Interviewer: The target is an ASCH domain-containing protein from the TACK group, possibly just one domain of it: MQKKLKFKGKYKEALISGRKKTTLRLSTELKPGDIVILEAGEEELGEAVIERVLDIRIEELTDKHAAEDGFSSKAELLRELKSIYGSSVLREGTRLKLIKFELRKGEVGEK

The starting design is a nanobody: EVQLVESGGGVVQPGGSLRLSCVASRIGGRIASMAWYRQTPGNQRDWLATILRSGSAIYADSVKGRFTVSRDNAKNTVYLQMNSLRPEDTALYYCRDVRHDYWGQGTLVTVSS

Backbone model:
């Protein structure tokens, strides 16, 4: 019933600090206003509210998108996407879901 | 199960204010995390704000600074205070129990001179 948004453990500090406030996924059923539990590795970080879900093509990504995703540059973001999804993700026209969220640390699942 | 009833909609001039209420009825429980949305004809519902069980609130950029969500747990009620209203705020306003995905029937807000 409570949806989770899962991340590699290496993103924990960036998520907690707010440096990473977006994620790029191939698909999602999440919608603005949804509440999820953020999980990094096996650790629940807290509840987050989904603020935006946008369609974006790979060629539209910018350094600003990369910064909000927790990376120092577009090049670094693209390397991570390739690592996760394979080189085909870099093909022009590839569609991604840009998910923006706000983490509220220490607020884990409603009873 | 939860039944949600919105109220407080009406006609108001631009620059005016309204306070919407959403009353939840449920056996033996407090309201959980609640959200407000609005919808114009032919469009999807737009998320406006969420208030967590703790009282912590998150807002869509389009309404930050003008709208405030609050809750009164003793009354199982969530409020949406809308200030500096504009004609483009005209819509049907819904509250939602986010965890269980229950929706109210909506209350109409019309902003016109």
């Amino acid at each position: 019933m409570q949806k989770k948004l899962k991340f590699k453990g290496k993103y924990k500090e960036a998520l907690i600090s707010g440096r990473k406030k977006t994620t790029l996924r191939l698909s999602t059923e999440l919608k603005p206003g949804d509440i999820v539990i953020l999980e990094a590795g096996e650790e629940e970080l807290g509840e987050a509210v989904i603020e935006r879900v946008l369609d974006i093509r790979i060629e539209e990504l910018t350094d600003k998108h990369a910064a909000e995703d927790g990376f120092s540059s577009k090049a670094e973001l693209l390397r991570e996407l390739k690592s996760i999804y394979g080189s085909s993700v870099l093909r022009e026209g590839t569609r991604l879901k840009l998910i923006k969220f706000e983490l509220r640390k220490g607020e884990v699942g409603e009873k | 199960e939860v039944q949600l009833v919105e109220s407080g909609g009406g006609v108001v001039q631009p620059g005016g204010s309204l306070r919407l209420s959403c009353v939840a009825s449920r056996i033996g429980g407090r309201i959980a995390s609640m959200a407000w949305y609005r919808q114009t004809p032919g469009n999807q519902r737009d998320w406006l704000a969420t208030i967590l069980r703790s009282g912590s609130a998150i807002y869509a950029d389009s309404v930050k600074g003008r709208f405030t969500v609050s809750r009164d747990n003793a009354k199982n009620t969530v409020y949406l205070q809308m200030n500096s209203l504009r004609p483009e705020d005209t819509a049907l306003y819904y509250c939602r129990d986010v965890r269980h995905d229950y929706w109210g029937q909506g209350t109409l807000v019309t902003v016109s001179s």

With each chain numbered sequentially, not by an antibody scheme, how does the design sit?

Designer: All structures and outcomes here are computed predictions, not laboratory measurements. The nanobody lies against the target's strands and nearby loops. Its framework W47 covers target P32, G33, V49 and E51, while Y37 hydrogen-bonds to the P32 backbone. In CDR2, T50, L52 and I58 pack around target I35, V49 and R104. Binder S56 and the A57 backbone hydrogen-bond to R104, and S54 to target E107. In CDR3, R96 forms a salt bridge with target D34, and V98 rests on D34 and I35.

Interviewer: Does T50V/L52T damage binding?

Designer: It does; predicted binding suffers badly. These CDR2 residues originally cover target I35, with T50 also reaching V49 and L52 reaching R104. The mutant has no reliable pose. Valine removes a hydroxyl and threonine shortens a nonpolar side chain, but their effects can't be separated.

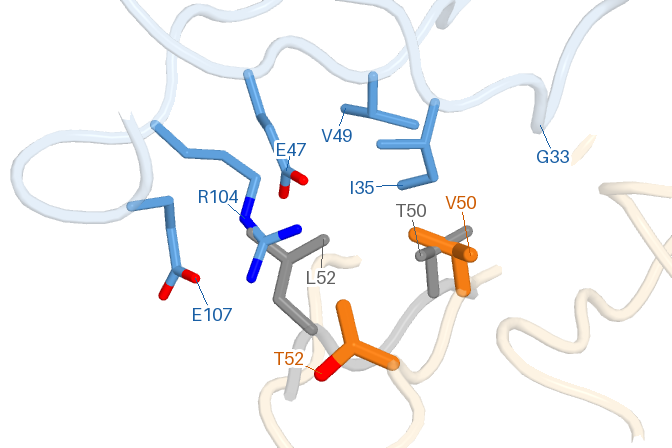
T50V/L52T near target I35, V49 and R104, with old side chains gray, new ones orange and target residues blue. The close-ups each come from a single predicted structure, whose polar contacts are dashed; the text goes by what most predictions agree on, which may be fewer bonds.

Interviewer: I'm curious whether R99K holds the target more firmly than the starting design does.

Designer: Yes, more firmly in the prediction, so it becomes the working design. R99 in CDR3 only grazes target M1, and lysine keeps the positive charge without any consistent contact. The contacts don't explain the gain.

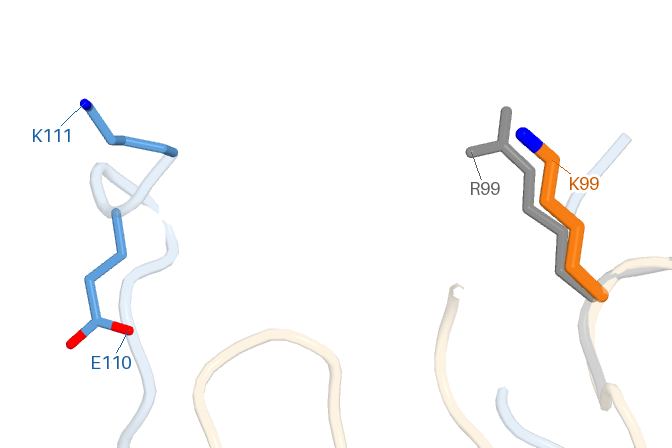
R99K with target E110 and K111.

Interviewer: Would swapping the working design for the I58N mutant improve our hit?

Designer: No, it is a large predicted setback. I58 in CDR2 lies against target V49, E102 and R104, and with asparagine no dependable pose emerges. A polar amide is probably a poor cover for the valine and the hydrocarbon stems of those charged side chains.

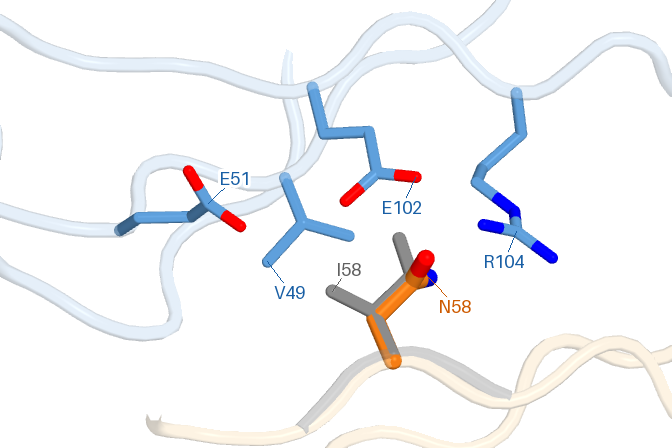
I58N laid onto the earlier design's pose, with target V49, E51, E102 and R104.

Interviewer: Estimate whether T50R/I58T improves, impairs or maintains binding.

Designer: It likely impairs it severely. Both original CDR2 residues touch target V49, and the model cannot place the mutant with confidence. Arginine may crowd the space T50 fills beside target I35, while threonine makes position 58 more polar. Either could be responsible.

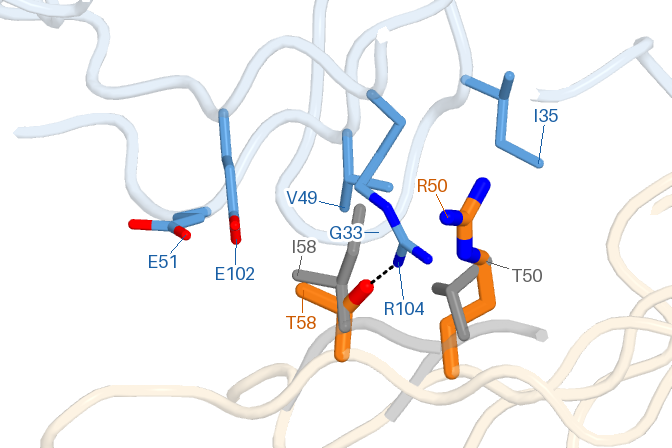
T50R/I58T with target I35, V49, E102 and R104.

Interviewer: Would ordering A32R/S54K give me a better binder than I have now?

Designer: Yes, a better predicted binder, and both substitutions carry forward. In the working design, neither A32 in CDR1 nor S54 in CDR2 holds a steady contact. K54 now packs against target E107, while R32 finds no lasting partner. Extra positive charge may suit the acidic loop carrying E107 and E110, though neither substitution can take the credit alone.

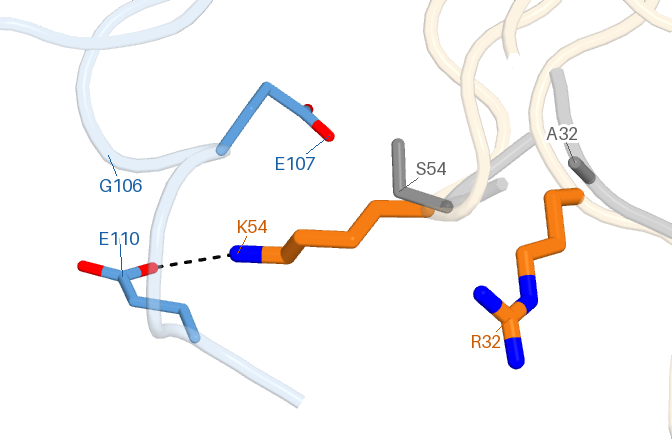
A32R/S54K with target G106, E107 and E110.

Interviewer: Assess whether Y59W harms binding.

Designer: It does; computed binding suffers. Tyrosine and tryptophan at this CDR2 position both just brush target E51. Elsewhere, binder V98 gains contact with target D34, while K54 loses E107. The larger ring may shift the pose without adding useful contact of its own.

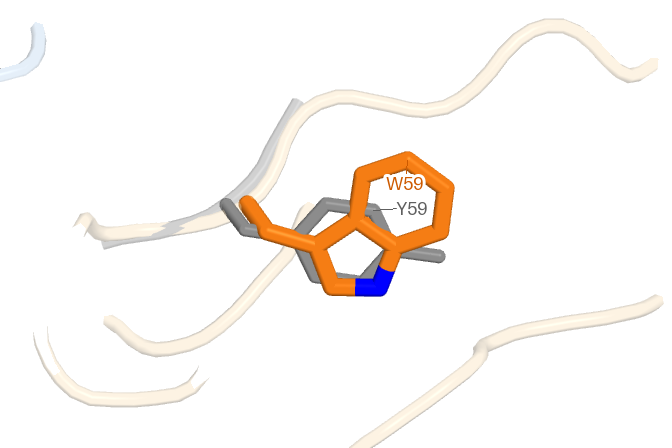
Y59W, with no target residue close enough to be drawn.

Interviewer: Does S33K/V98W leave the target bound more firmly than the working design does?

Designer: No, far less firmly by prediction. S33 in CDR1 lightly touches target I35 and E47, and V98 in CDR3 sits on I35. The mutant finds no convincing pose. Two larger side chains may overcrowd the area around I35, but I can't single out either.

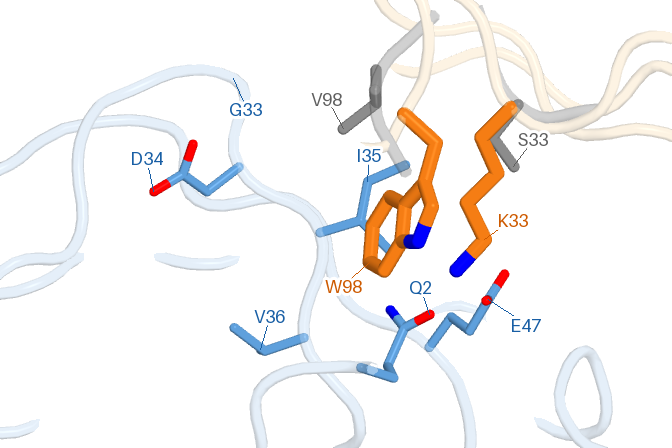
S33K/V98W laid onto the earlier design's pose, with target D34, I35 and E47.

Interviewer: Would switching to V98R be an improvement?

Designer: No, the model shows a major setback. Valine gives target I35 a compact nonpolar partner, and with arginine the pose becomes uncertain. Together with the tryptophan mutant, this suggests little room for a big side chain here, even a positive one near target D34.

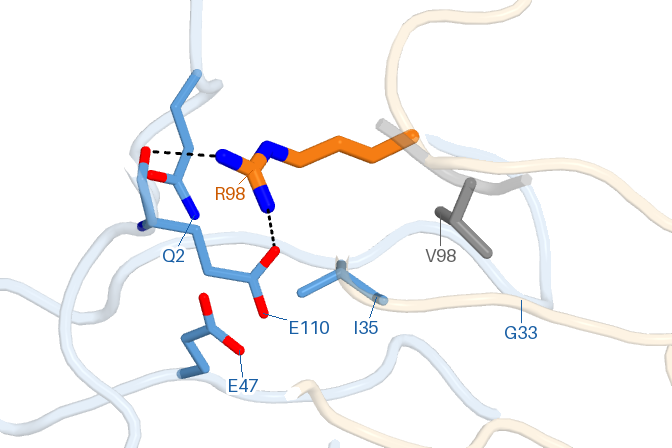
V98R with target G33, I35 and E47.

Interviewer: What is your estimate for R53Y/I58L?

Designer: It likely impairs binding. In CDR2, R53 skims target E107 and E110, whereas tyrosine skims only E107. L58 keeps target V49, E102 and R104 but loses E51. The binder's A57 backbone also loses its hydrogen bond to R104, although V98 gains target D34. Leucine branches farther from the backbone than isoleucine and may seat the loop differently, or the lost charge at 53 may matter.

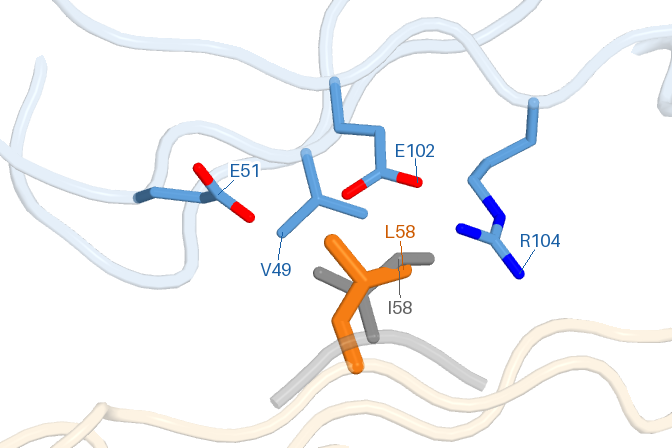
I58L with target V49, E51, E102 and R104.

Interviewer: Would I get a better binder by ordering S33D/I58M?

Designer: No, a much worse one, as modelled. D33 packs on target I35 but brings a negative charge close to E47, which neutral serine only brushed. M58 keeps V49, E102 and R104 and loses E51. A new hydrogen bond from binder K99 to target Q2 doesn't compensate. Charge repulsion and a poorer fit for flexible methionine are both plausible causes.

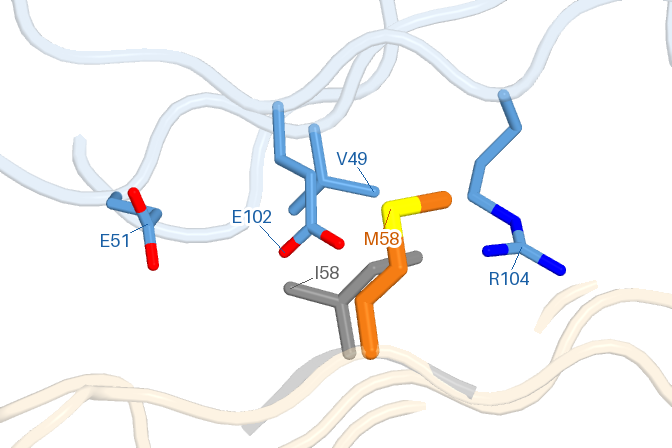
I58M with target V49, E51, E102 and R104.

Interviewer: Does R30L/L52E damage binding?

Designer: It does; predicted binding falls sharply, and no trustworthy pose remains. R30 in CDR1 has no regular partner, whereas L52 packs against target I35, R104 and E107. I suspect the glutamate, which would put a charge against I35 and near acidic E107, but this mutant doesn't isolate it.

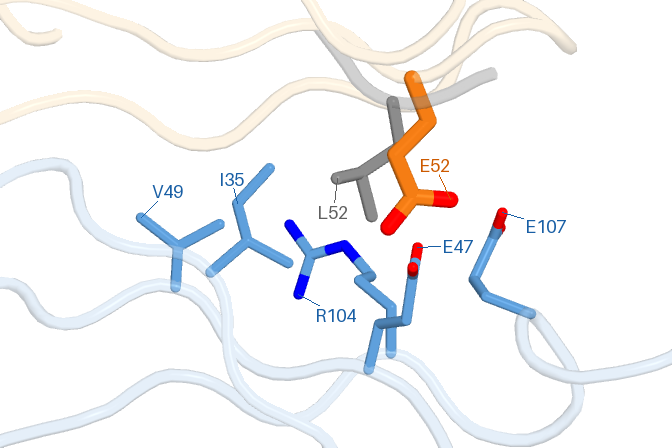
L52E laid onto the earlier design's pose, with target I35, E47, R104 and E107.

Interviewer: I'd like your view on whether R96H gives a firmer hold.

Designer: No, the expected hold is far weaker. R96 in CDR3 forms the salt bridge with target D34, and the histidine mutant has no well-defined pose. Histidine is shorter and mostly uncharged at neutral pH, so it probably cannot replace that pairing.

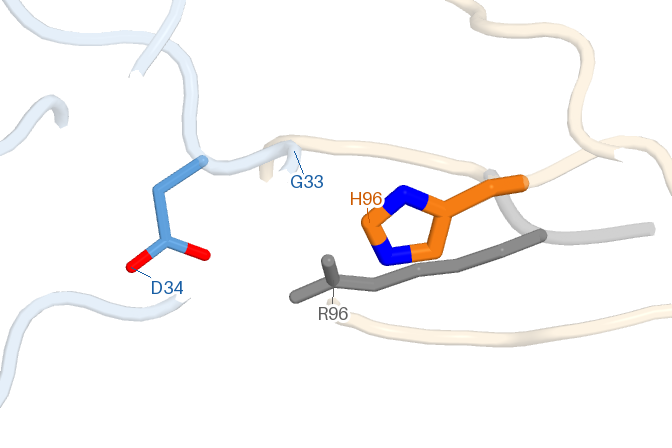
R96H with target G33 and D34.

Interviewer: Would trading the working design for R96K improve our hit?

Designer: No, it is a severe setback in the model. Lysine keeps the charge that R96 offers target D34, yet the pose is again unresolved. Charge alone seems insufficient. Arginine's reach and its flat guanidinium group, which can donate paired hydrogen bonds to a carboxylate, may be what this site needs.

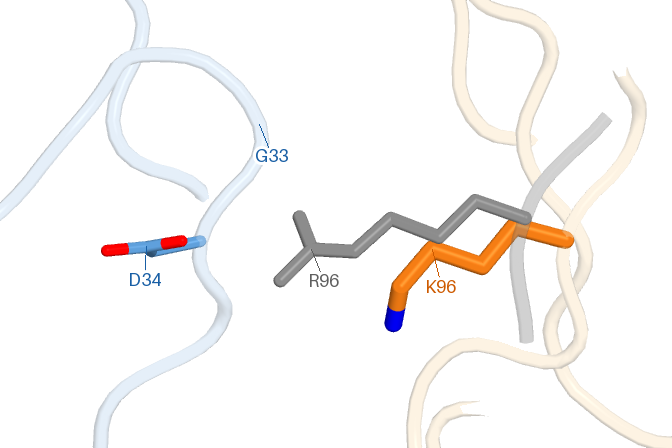
R96K with target G33 and D34.

Interviewer: Does R53N/S56E improve, impair or maintain binding?

Designer: It likely impairs it greatly. In CDR2, E56 forms a salt bridge with target R104, replacing serine's hydrogen bond and packing. However, N53 gives up arginine's light contact with target E107 and E110, and binder L52 loses E107. Both substitutions make CDR2 more negative beside an acidic loop, which may outweigh the new salt bridge.

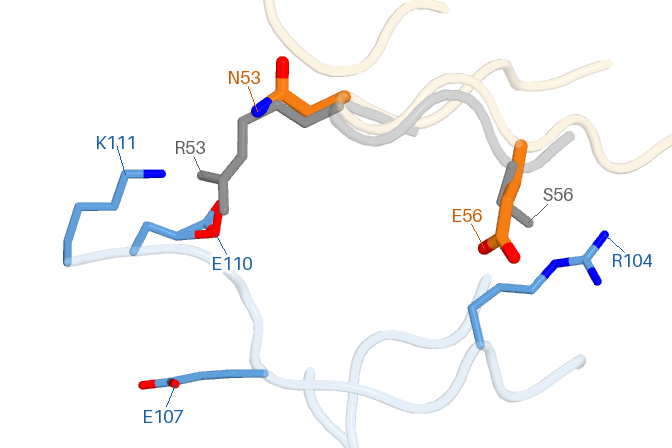
R53N/S56E with target R104, E107 and E110.

Interviewer: Would ordering I58V give me a better binder?

Designer: Yes, a better binder by prediction, and it becomes the working design. Valine packs on target V49, E51, E102 and R104, just as isoleucine does, so the contacts alone don't explain the gain. It stays nonpolar and branched next to the backbone while shedding a carbon, which may let the surfaces settle together more easily.

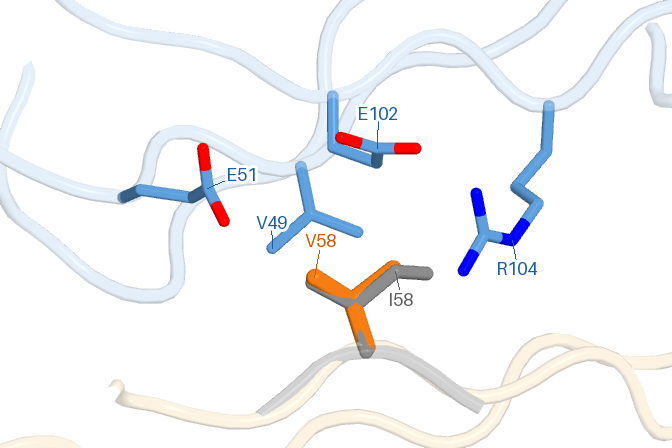
I58V with target V49, E51, E102 and R104.

Interviewer: Assess whether I31L/A57T hurts binding.

Designer: It doesn't; predicted binding is stable, and the working design stays. Position 31 in CDR1 has no steady contact with either side chain. T57 in CDR2 keeps the backbone hydrogen bond to target R104. Binder R53 gains packing on target E110 while S56 loses its hydrogen bond to R104, perhaps an even trade.

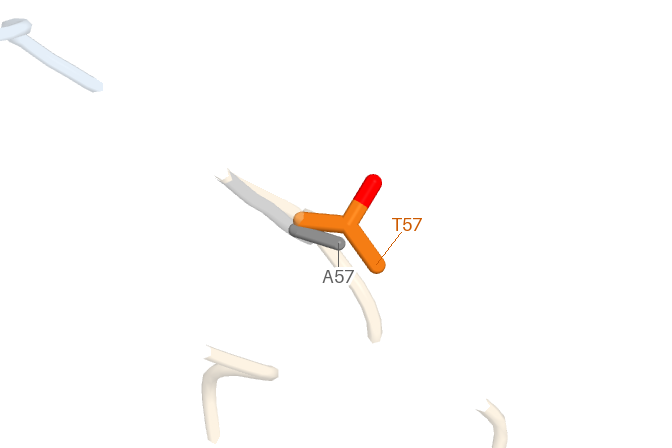
A57T, with no target residue near enough to be drawn.

Interviewer: Is the target bound more firmly with L52A?

Designer: No, much less firmly in the computation. Alanine removes most of the side chain lying against target I35, R104 and E107, and the mutant cannot be placed reliably. This isolates position 52 and suggests that leucine's nonpolar bulk is needed, consistent with the mutants carrying threonine or glutamate there.

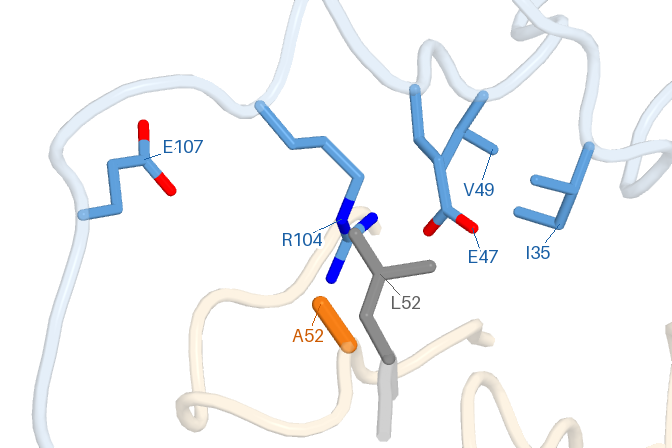
L52A with target I35, R104 and E107.

Interviewer: Would swapping in A57T by itself improve our hit?

Designer: No, it is predicted to be a lateral change and isn't kept. The hydrogen bond from position 57 to target R104 survives, presumably because it uses the backbone. Binder S56 again loses its own bond to R104, so that one appears dispensable.

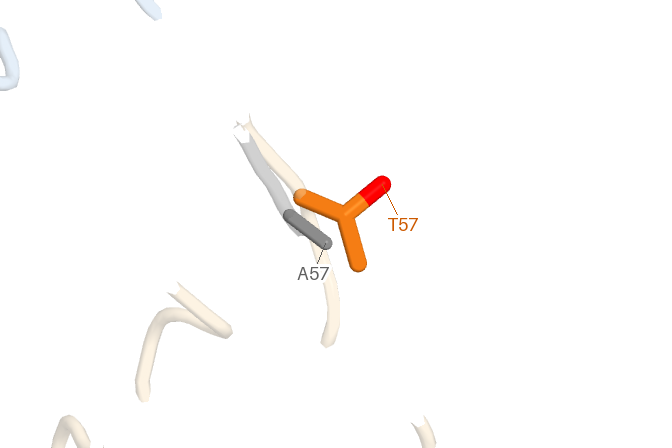
A57T alone, with no target residue within drawing distance.

Interviewer: Which design comes out best overall?

Designer: The one carrying A32R/S54K/I58V/R99K: EVQLVESGGGVVQPGGSLRLSCVASRIGGRIRSMAWYRQTPGNQRDWLATILRKGSAVYADSVKGRFTVSRDNAKNTVYLQMNSLRPEDTALYYCRDVKHDYWGQGTLVTVSS

It is predicted to bind far better than the start, with moderate confidence in the interface. In this model, binder R32 packs on target E110 and hydrogen-bonds to the K111 backbone, and S33 hydrogen-bonds to E110. K54's contact with E107 is not evident.

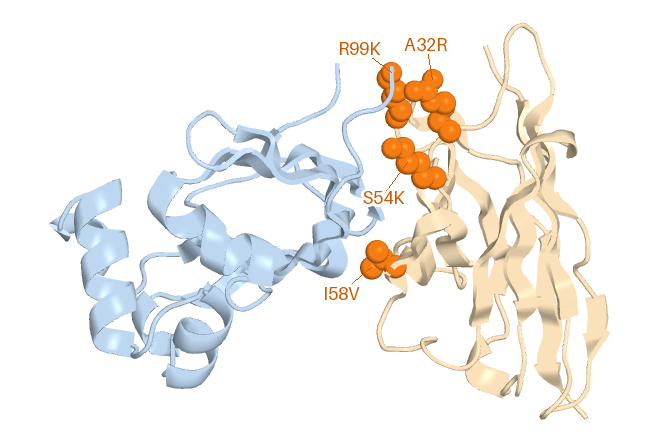
The whole final complex, with the target pale blue, the binder pale orange and side chains that differ from the start as orange spheres.

Interviewer: So what does this target want from a binder?

Designer: The predictions favor close nonpolar cover over target I35 and V49: leucine at binder position 52, valine at 98, and a compact, nonpolar residue branched near the backbone at 58, with valine the best tried. They favor arginine specifically at 96, facing target D34. T50 stays, though it is only ever changed alongside another residue. Framework Y37 and W47 also carry the interface, but no mutant probes them.

At the edges, the predictions lean toward positive residues near the target's E107 and E110 loop, on evidence from paired substitutions. Position 57 holds target R104 through its backbone and tolerates threonine. They disfavor shrinking 52, enlarging 98, a polar residue at 58 and tryptophan at 59. Less certainly, they disfavor added negative charge near target E47 or the acidic loop, even when it creates a salt bridge.